# Mutations in a minibinder modelled against a DegV family protein

The target was a DegV family EDD domain-containing protein from the Terrabacteria group; the sequence used may represent a single domain. Its binding site comprised several strands together with neighbouring helices and loops.

Target sequence: MPILAVADTLEYLKRSGRVSGAQALFGSMLQVKPILEVADGMVHPIDRVRTRDKAVARMKEIISERVPEGTRLHACTLHTNDPERARGVAEWVQERFHCVEHWTAEAGPVIGARAGPGVVGLCWYREDQVA

Starting minibinder, 91 residues: SEVERAARAERKRLRRKIREHRRLARRFKGLEEEAAEEIKAFIEYREKYGSDLGLDEEIIAALMTVQVMAKAKYLALKSALRTLEEKLAAV

Predicted complex (target, then binder):
Amino acid sequence: MPILAVADTLEYLKRSGRVSGAQALFGSMLQVKPILEVADGMVHPIDRVRTRDKAVARMKEIISERVPEGTRLHACTLHTNDPERARGVAEWVQERFHCVEHWTAEAGPVIGARAGPGVVGLCWYREDQVA
Amino acid sequence: SEVERAARAERKRLRRKIREHRRLARRFKGLEEEAAEEIKAFIEYREKYGSDLGLDEEIIAALMTVQVMAKAKYLALKSALRTLEEKLAAV
Repeated sequence: MPILAVADTLEYLKRSGRVSGAQALFGSMLQVKPILEVADGMVHPIDRVRTRDKAVARMKEIISERVPEGTRLHACTLHTNDPERARGVAEWVQERFHCVEHWTAEAGPVIGARAGPGVVGLCWYREDQVA
Repeated sequence: SEVERAARAERKRLRRKIREHRRLARRFKGLEEEAAEEIKAFIEYREKYGSDLGLDEEIIAALMTVQVMAKAKYLALKSALRTLEEKLAAV
């Protein structure tokens, strides 16, 4: 089940050692600069797109190259404190593909904490690939 | 018969996939929980020692990114488990 997301670097977690499980599961994604992550279990070079909106547009292009239009998907839009971009991604995925199911996963603001947008992305699987 | 053997083989395959998906779901749920605990610990640190370390928002954003990515994987695995269980019941 791939995840594709636009996120800032997670490098500080690696250096701090704060989430040891993250290194085991996300590996090289922890070293990625703020623009583009690619698919489950691997890291592609981050494209140097200057804004989050352009990075989201690039993410949609990559998904479209990998998943034919109208494919039956189970899809989860994910975000941290970026509900407007997440809504746009959710609308796009449901318009472009046949979403059998769609959810939103959110790491909401914690009481007493302010963080800017951290990530917006999509996790999906094709219905025909679950058999 | 061939039909019965095919059905048994398919059930065995689906049960293996279900076990693998359950294991991964537990792993990502655990990661989500670990990230949530680290966020809480970091916020308690800020409240006690002040906020202005120059990296506060970046650290919180990184922890929340791990948390939400792990949560998304967990939810997708749970959805796939429902599909696999339905297929197993239909064999």

All structures and outcomes were computed rather than measured, so every binding effect is a prediction. Each mutant was made from, and compared with, the best design up to that point, called the template.

## M64Q+A80F

Relative to the starting template, M64Q+A80F left predicted binding about the same. In binder helix 2, M64 had rested against target T80, A107 and G108; Q64 retained T80, met V110 and hydrogen-bonded to the G108 backbone. Binder F80 kept the alanine's contacts with target Y125 and V130 and added M1 and Q129. These gains came with losses along binder helix 1, and neither mutation was kept.

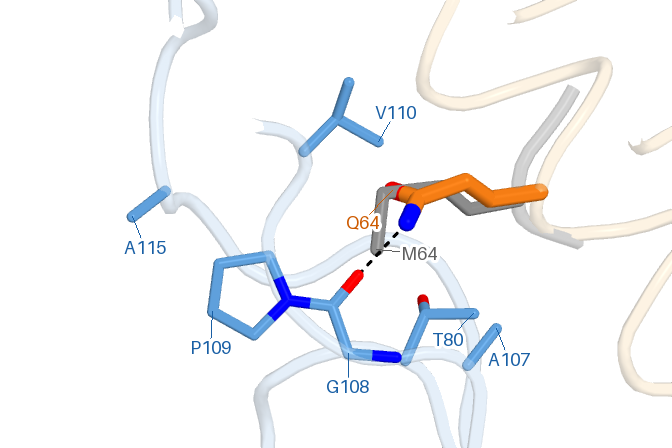
Binder M64Q near target T80, A107, G108 and V110, with the old side chain gray, the new one orange and target residues blue. Throughout, dashed lines are the polar contacts of just the one model drawn; the description keeps to bonds found in a majority of the models.

## M69I+K73E

M69I+K73E probably impaired binding, according to the model. In helix 2, binder M69 had reached target I3, F26 and M29, whereas the shorter, branched isoleucine met only V38. Binder E73 preserved a hydrogen bond to the target M1 backbone but lost the lysine's salt bridge to D40. Either poorer hydrophobic packing or the charge reversal could have been responsible, and the pair was discarded.

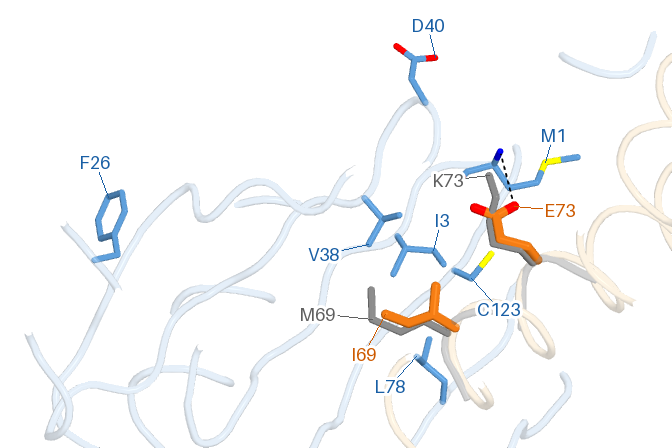
Binder M69I+K73E with target M1, I3, F26, V38 and D40.

## F28Q+A72I

F28Q+A72I greatly weakened predicted binding. Binder F28, in helix 1, had lain against target L25 and F26, and binder A72, in helix 2, against target L78. The mutant could not be placed reliably, leaving its contacts unknown. Loss of an aromatic contact and crowding against the target strand were both plausible causes, and the template stood.

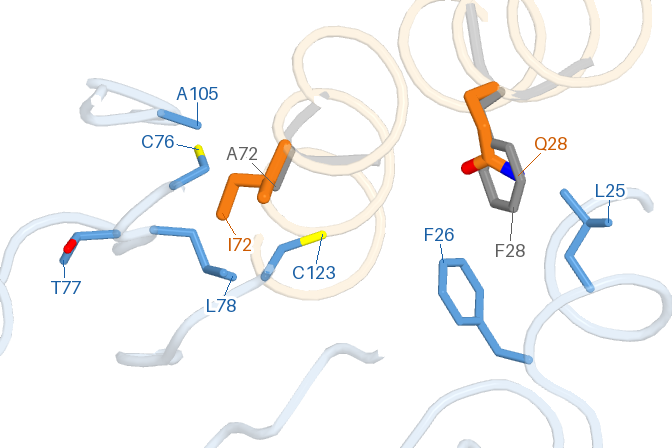
Binder F28Q+A72I laid onto the earlier design's pose, with target L25, F26, C76 and L78.

## E57N

For E57N, predicted binding deteriorated relative to the template. Binder E57, in helix 2, had only grazed target R114, and the asparagine contacted A115 instead. Binder L31 also lost contact with target A22 and F26. A shorter side chain may have suited this loop less well, although such modest contacts did not clearly explain the decline. E57 was retained.

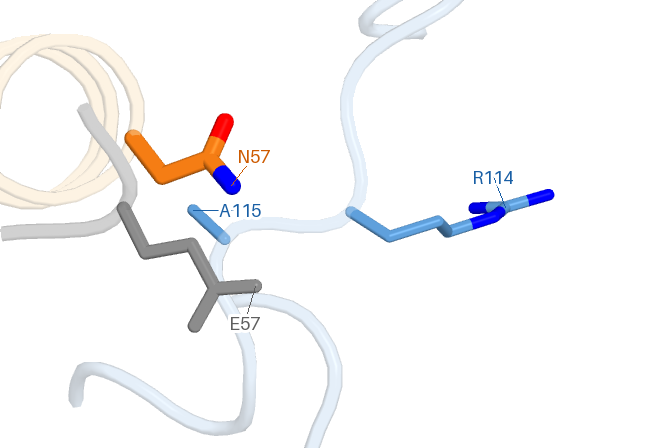
Binder E57N beside target R114 and A115.

## S79L

S79L probably impaired binding severely, as modelled, and was rejected. Binder S79, in helix 2, had hydrogen-bonded to target H74, E101 and Y125. Leucine still lay against target W103 and Y125, but its only hydrogen bond ran from its backbone to Y125. This suggested that a bulky hydrocarbon was a poor replacement for a small hydroxyl among these polar strand residues.

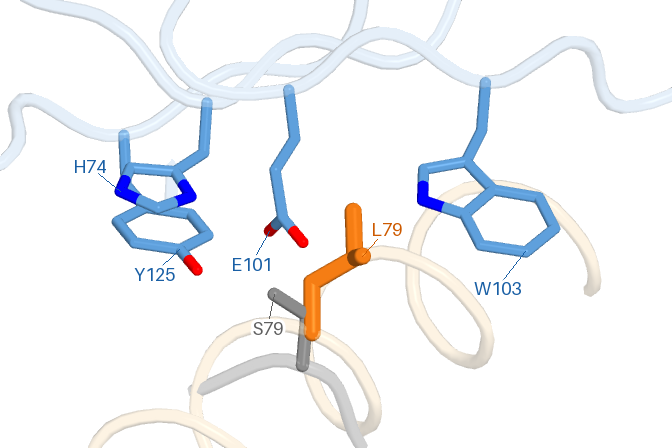
Binder S79L with target H74, E101, W103 and Y125.

## T83I

T83I improved predicted binding. Near the end of helix 2, binder T83 had contacted only target V130, while isoleucine also reached H74 and Y125. Both side chains are β-branched, but isoleucine offers more nonpolar surface, which probably covered the target's rings better. Although some helix 1 contacts were lost, this mutant became the template.

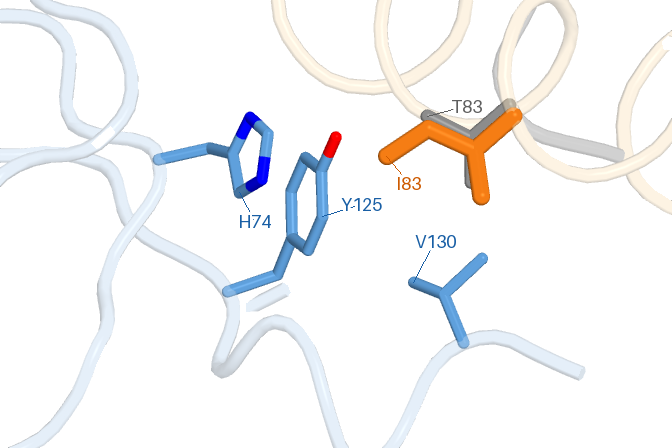
Binder T83I with target H74, Y125 and V130.

## E58R

With E58R, predicted binding stayed close to that of the new template. Binder E58, in helix 2, had leaned on target Y12; arginine maintained that contact and added a hydrogen bond to it. The bond brought no evident benefit, perhaps because water competes for such polar groups. The mutation was not carried forward.

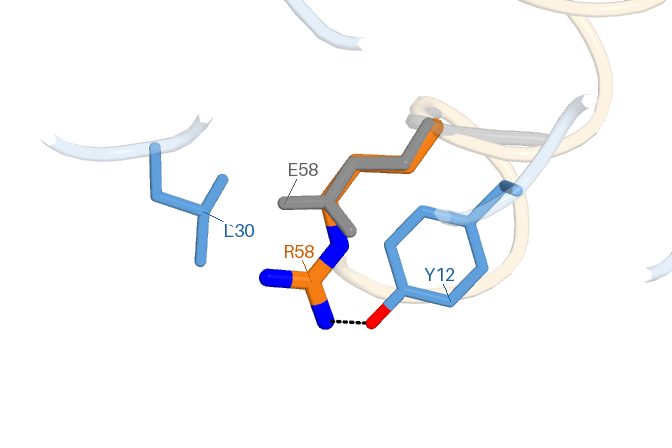
Binder E58R with target Y12 and L30.

## S79A

S79A probably caused a large loss of binding in the model. Binder A79 remained against target W103 and Y125 but lacked the serine's hydrogen bonds to E101 and Y125. Because alanine adds no bulk, crowding could not explain both this result and that of S79L. The missing hydroxyl was the likely common cause, and S79 stayed.

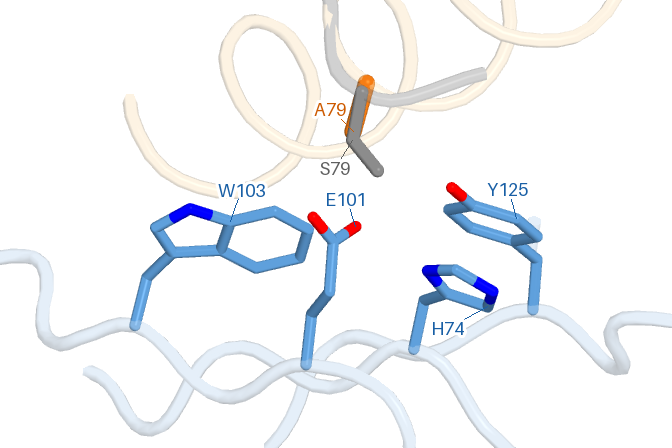
Binder S79A with target H74, E101, W103 and Y125.

## L53E

L53E had essentially no effect on predicted binding. At binder position 53, at the start of helix 2, neither leucine nor glutamate made a persistent target contact, which probably explained the tolerance for a new charge. Small shifts elsewhere included a hydrogen bond from binder E57 to the target R114 backbone. The template was unchanged.

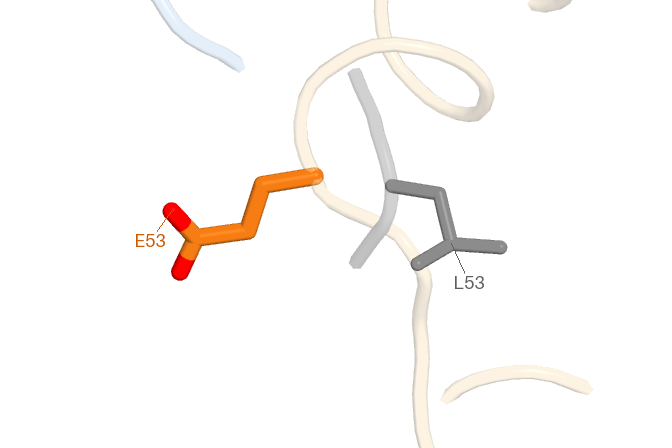
Binder L53E, with the old binder laid onto the new pose and no target residue close enough to draw.

## E57L+I83M

For E57L+I83M, predicted binding deteriorated sharply. In the template, binder E57 had touched target R114, and binder I83 had covered target H74, Y125 and V130. The mutant yielded no dependable arrangement of the complex. Removing a polar group near arginine or replacing a branched side chain with a flexible one might have mattered, but the effects could not be separated. Both mutations were dropped.

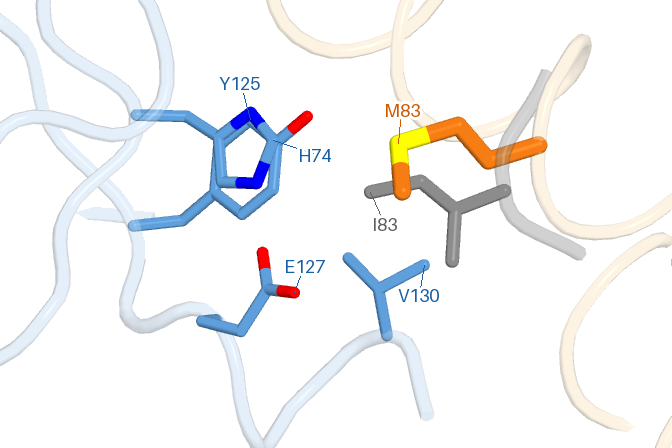
Binder I83M with target H74, Y125, E127 and V130.

## A80L

A80L probably made no difference to modelled binding. Like alanine, binder L80 contacted target Y125 and V130 and hydrogen-bonded to Y125 through its backbone; it also reached M1. As with the earlier phenylalanine, there appeared to be room for extra bulk but little reward for it. A80 was retained.

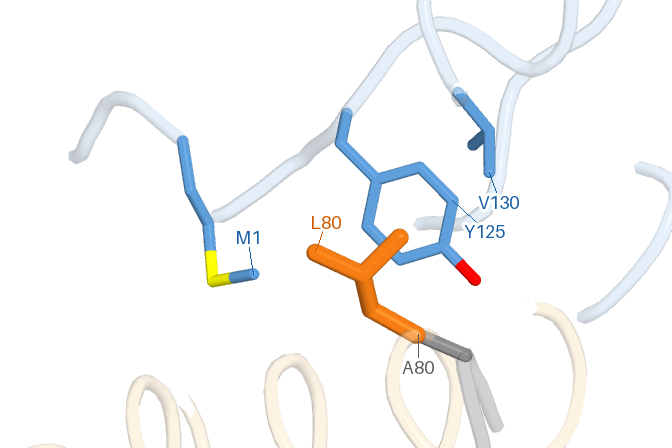
Binder A80L with target M1, Y125 and V130.

## E57Q+L77Y

E57Q+L77Y had no appreciable effect on predicted binding and was not adopted. Binder Q57 hydrogen-bonded to the backbone of target R114, a residue the glutamate had simply rested against. Further along helix 2, binder Y77 met target M1 just as leucine had. Set beside E57N, the result suggested that a long polar side chain at position 57 mattered more than a negative charge, although E57Q was not tested alone.

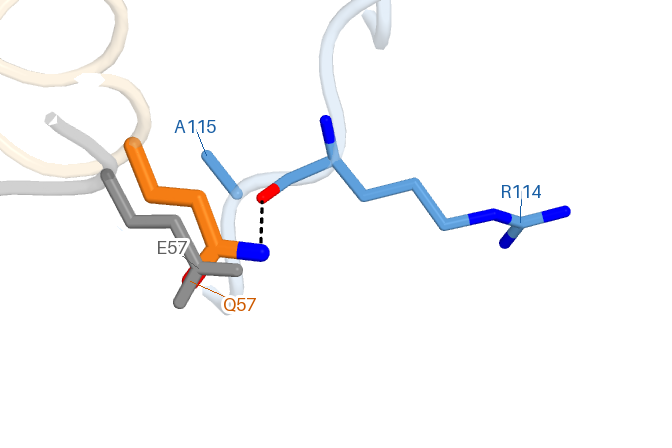
Binder E57Q beside target R114 and A115.

## M64Q+I83Y

With M64Q+I83Y, predicted binding remained about level with the template. Binder Q64 kept target A107, gave up T80 and hydrogen-bonded to the G108 backbone. Binder Y83 stayed on target V130 but exchanged H74 and Y125 for E127 and A131. The new contacts may have offset those lost, and neither mutation was kept.

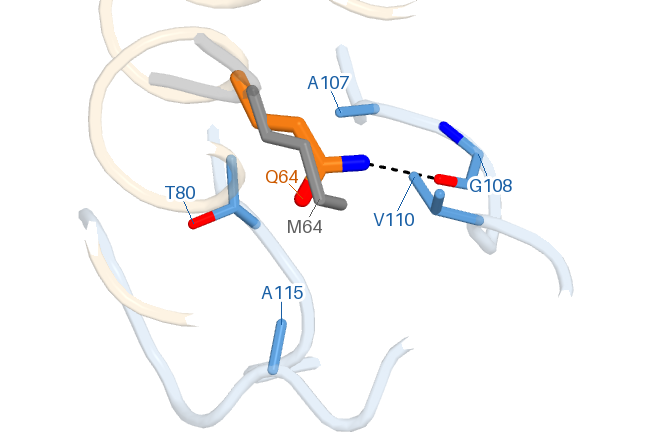
Binder M64Q with target T80, A107 and G108.

## R13Q

R13Q probably left binding unaltered, by the model's estimate. In the template, binder R13 in helix 1 only brushed the target's terminal A131, and glutamine made no lasting contact. There was apparently little interaction to lose, and the template stood.

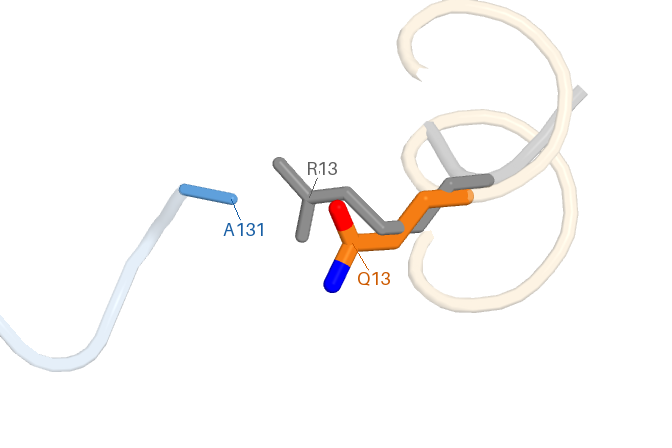
Binder R13Q near target A131.

## D52H

D52H had little or no effect on predicted binding. Binder position 52 lay in the loop between the helices, where neither aspartate nor histidine consistently engaged the target. That separation probably made the change of charge and shape unimportant. D52 was retained.

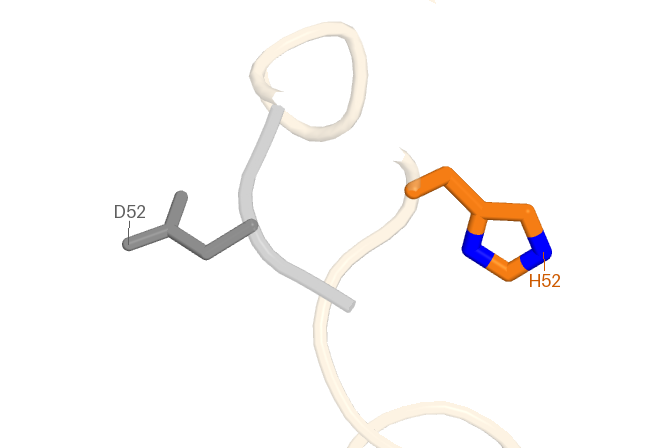
Binder D52H, with the old binder laid onto the new pose and no target residue near enough to show.

## A62G+A76L

For A62G+A76L, predicted binding improved over the template. In helix 2, binder A76 had scarcely reached target M1, C123 and Y125. Leucine settled against these and against H74, A75, C76, W103 and W124, apparently filling a largely hydrophobic hollow on the strands. Meanwhile, binder G62 kept only faint traces of the alanine's contacts with target Y12 and L13. The contacts pointed toward the hollow, but neither mutation was tested alone, so the gain belonged to the pair. Both joined T83I in the template.

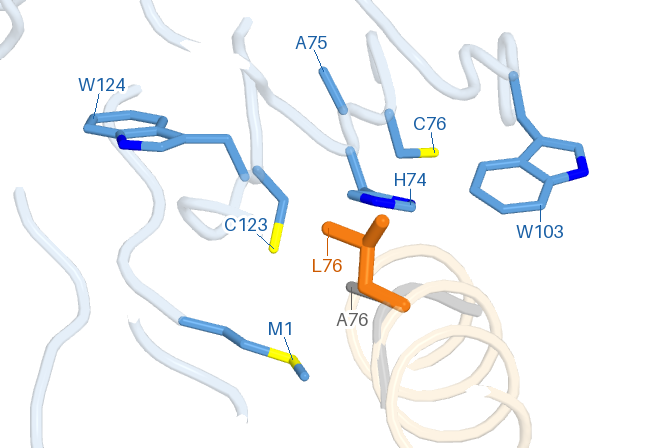
Binder A76L among target M1, H74, A75, C76, W103, C123 and W124.

## M64Q

M64Q probably made no difference to computed binding. Binder M64 had contacted target T80 and A107; glutamine kept A107 and again hydrogen-bonded to the G108 backbone. Now seen in isolation, this looked like an even trade of nonpolar contact for a polar bond at a target loop. The template kept methionine.

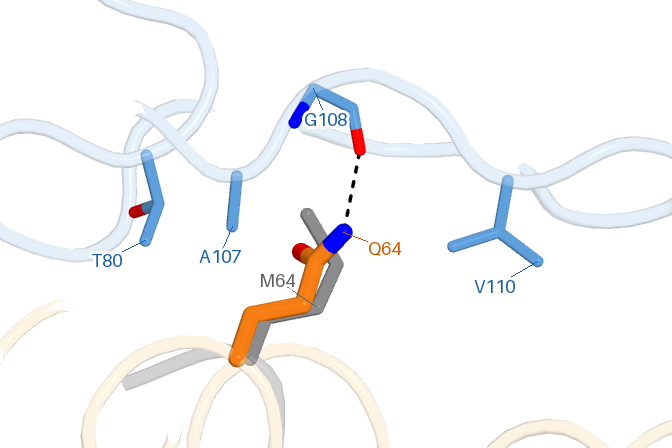
Binder M64Q with target T80, A107, G108 and V110.

## V68T+L76M

V68T+L76M weakened predicted binding. In helix 2, binder V68 had sat against target L78, T80, A105 and E106. Threonine lost A105 while gaining H79 and a hydrogen bond to the A107 backbone. Binder M76 occupied the same hollow as leucine but no longer reached target M1 or W124. The cost of burying a hydroxyl, a looser fit in the hollow, or both could have contributed. The pair was discarded.

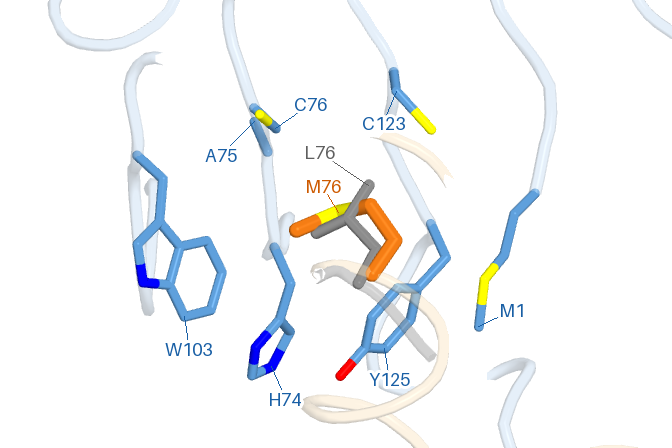
Binder L76M with target M1, H74, C76, W103, C123 and Y125.

## E58F+K71E

With E58F+K71E, predicted binding declined relative to the template. Binder E58 had formed a salt bridge with target R15, which phenylalanine replaced with packing against E11, Y12 and R15. In the same helix, binder E71 kept target A105 but lost the lysine's hydrogen bond to the E106 backbone, and brought a negative charge near that acidic residue. Either change could have been costly, although E58R had been tolerated in an earlier template lacking the salt bridge. Neither was kept.

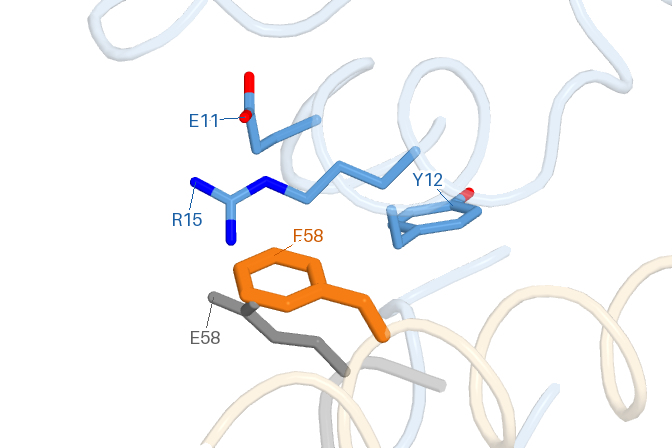
Binder E58F with target E11, Y12 and R15.

## Final design: A62G+A76L+T83I

The best design carried A62G+A76L+T83I. It was predicted to bind better than the starting design, and its interface was modelled with confidence.

Final sequence: SEVERAARAERKRLRRKIREHRRLARRFKGLEEEAAEEIKAFIEYREKYGSDLGLDEEIIAGLMTVQVMAKAKYLLLKSALRILEEKLAAV

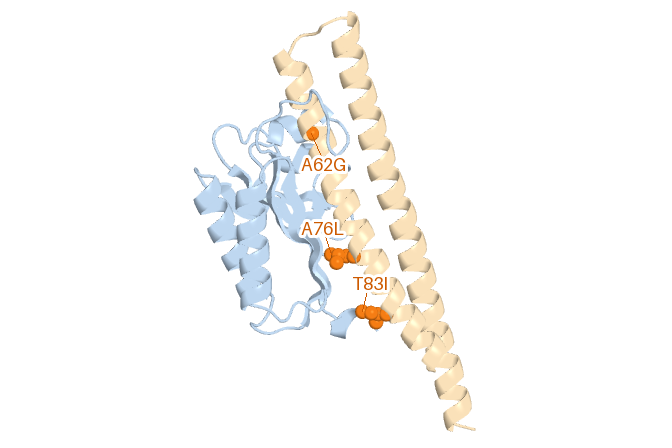
The final complex, with the target pale blue, the binder pale orange and side chains differing from the start shown as orange spheres.

## What the predictions favored

The predictions favored an interface carried mainly by binder helix 2, with hydrophobic side chains on either side of a small hydrogen-bonding residue. Binder L76 filled the hollow around target C76, W103 and C123, while binder I83 lay against target Y125 and V130. Between them, binder S79 offered its hydroxyl to target H74, E101 and Y125. The evidence for positions 79 and 83 came from single mutations, whereas L76 was gained together with G62.

Paired mutations supported, less directly, keeping binder F28, V68 and M69 nonpolar, A72 small, and K71 and K73 positive. Long polar side chains appeared to suit binder positions 57 and 58. Positions 13, 52, 53, 64 and 80 accepted the replacements tried without predicted benefit, so an added contact or hydrogen bond was not sufficient in itself.

The clearest change to avoid was removal of the S79 hydroxyl. The predictions also strongly disfavored F28Q+A72I and E57L+I83M and, to a lesser degree, asparagine at position 57, V68T+L76M and the pairs that reversed the charge of K71 or K73.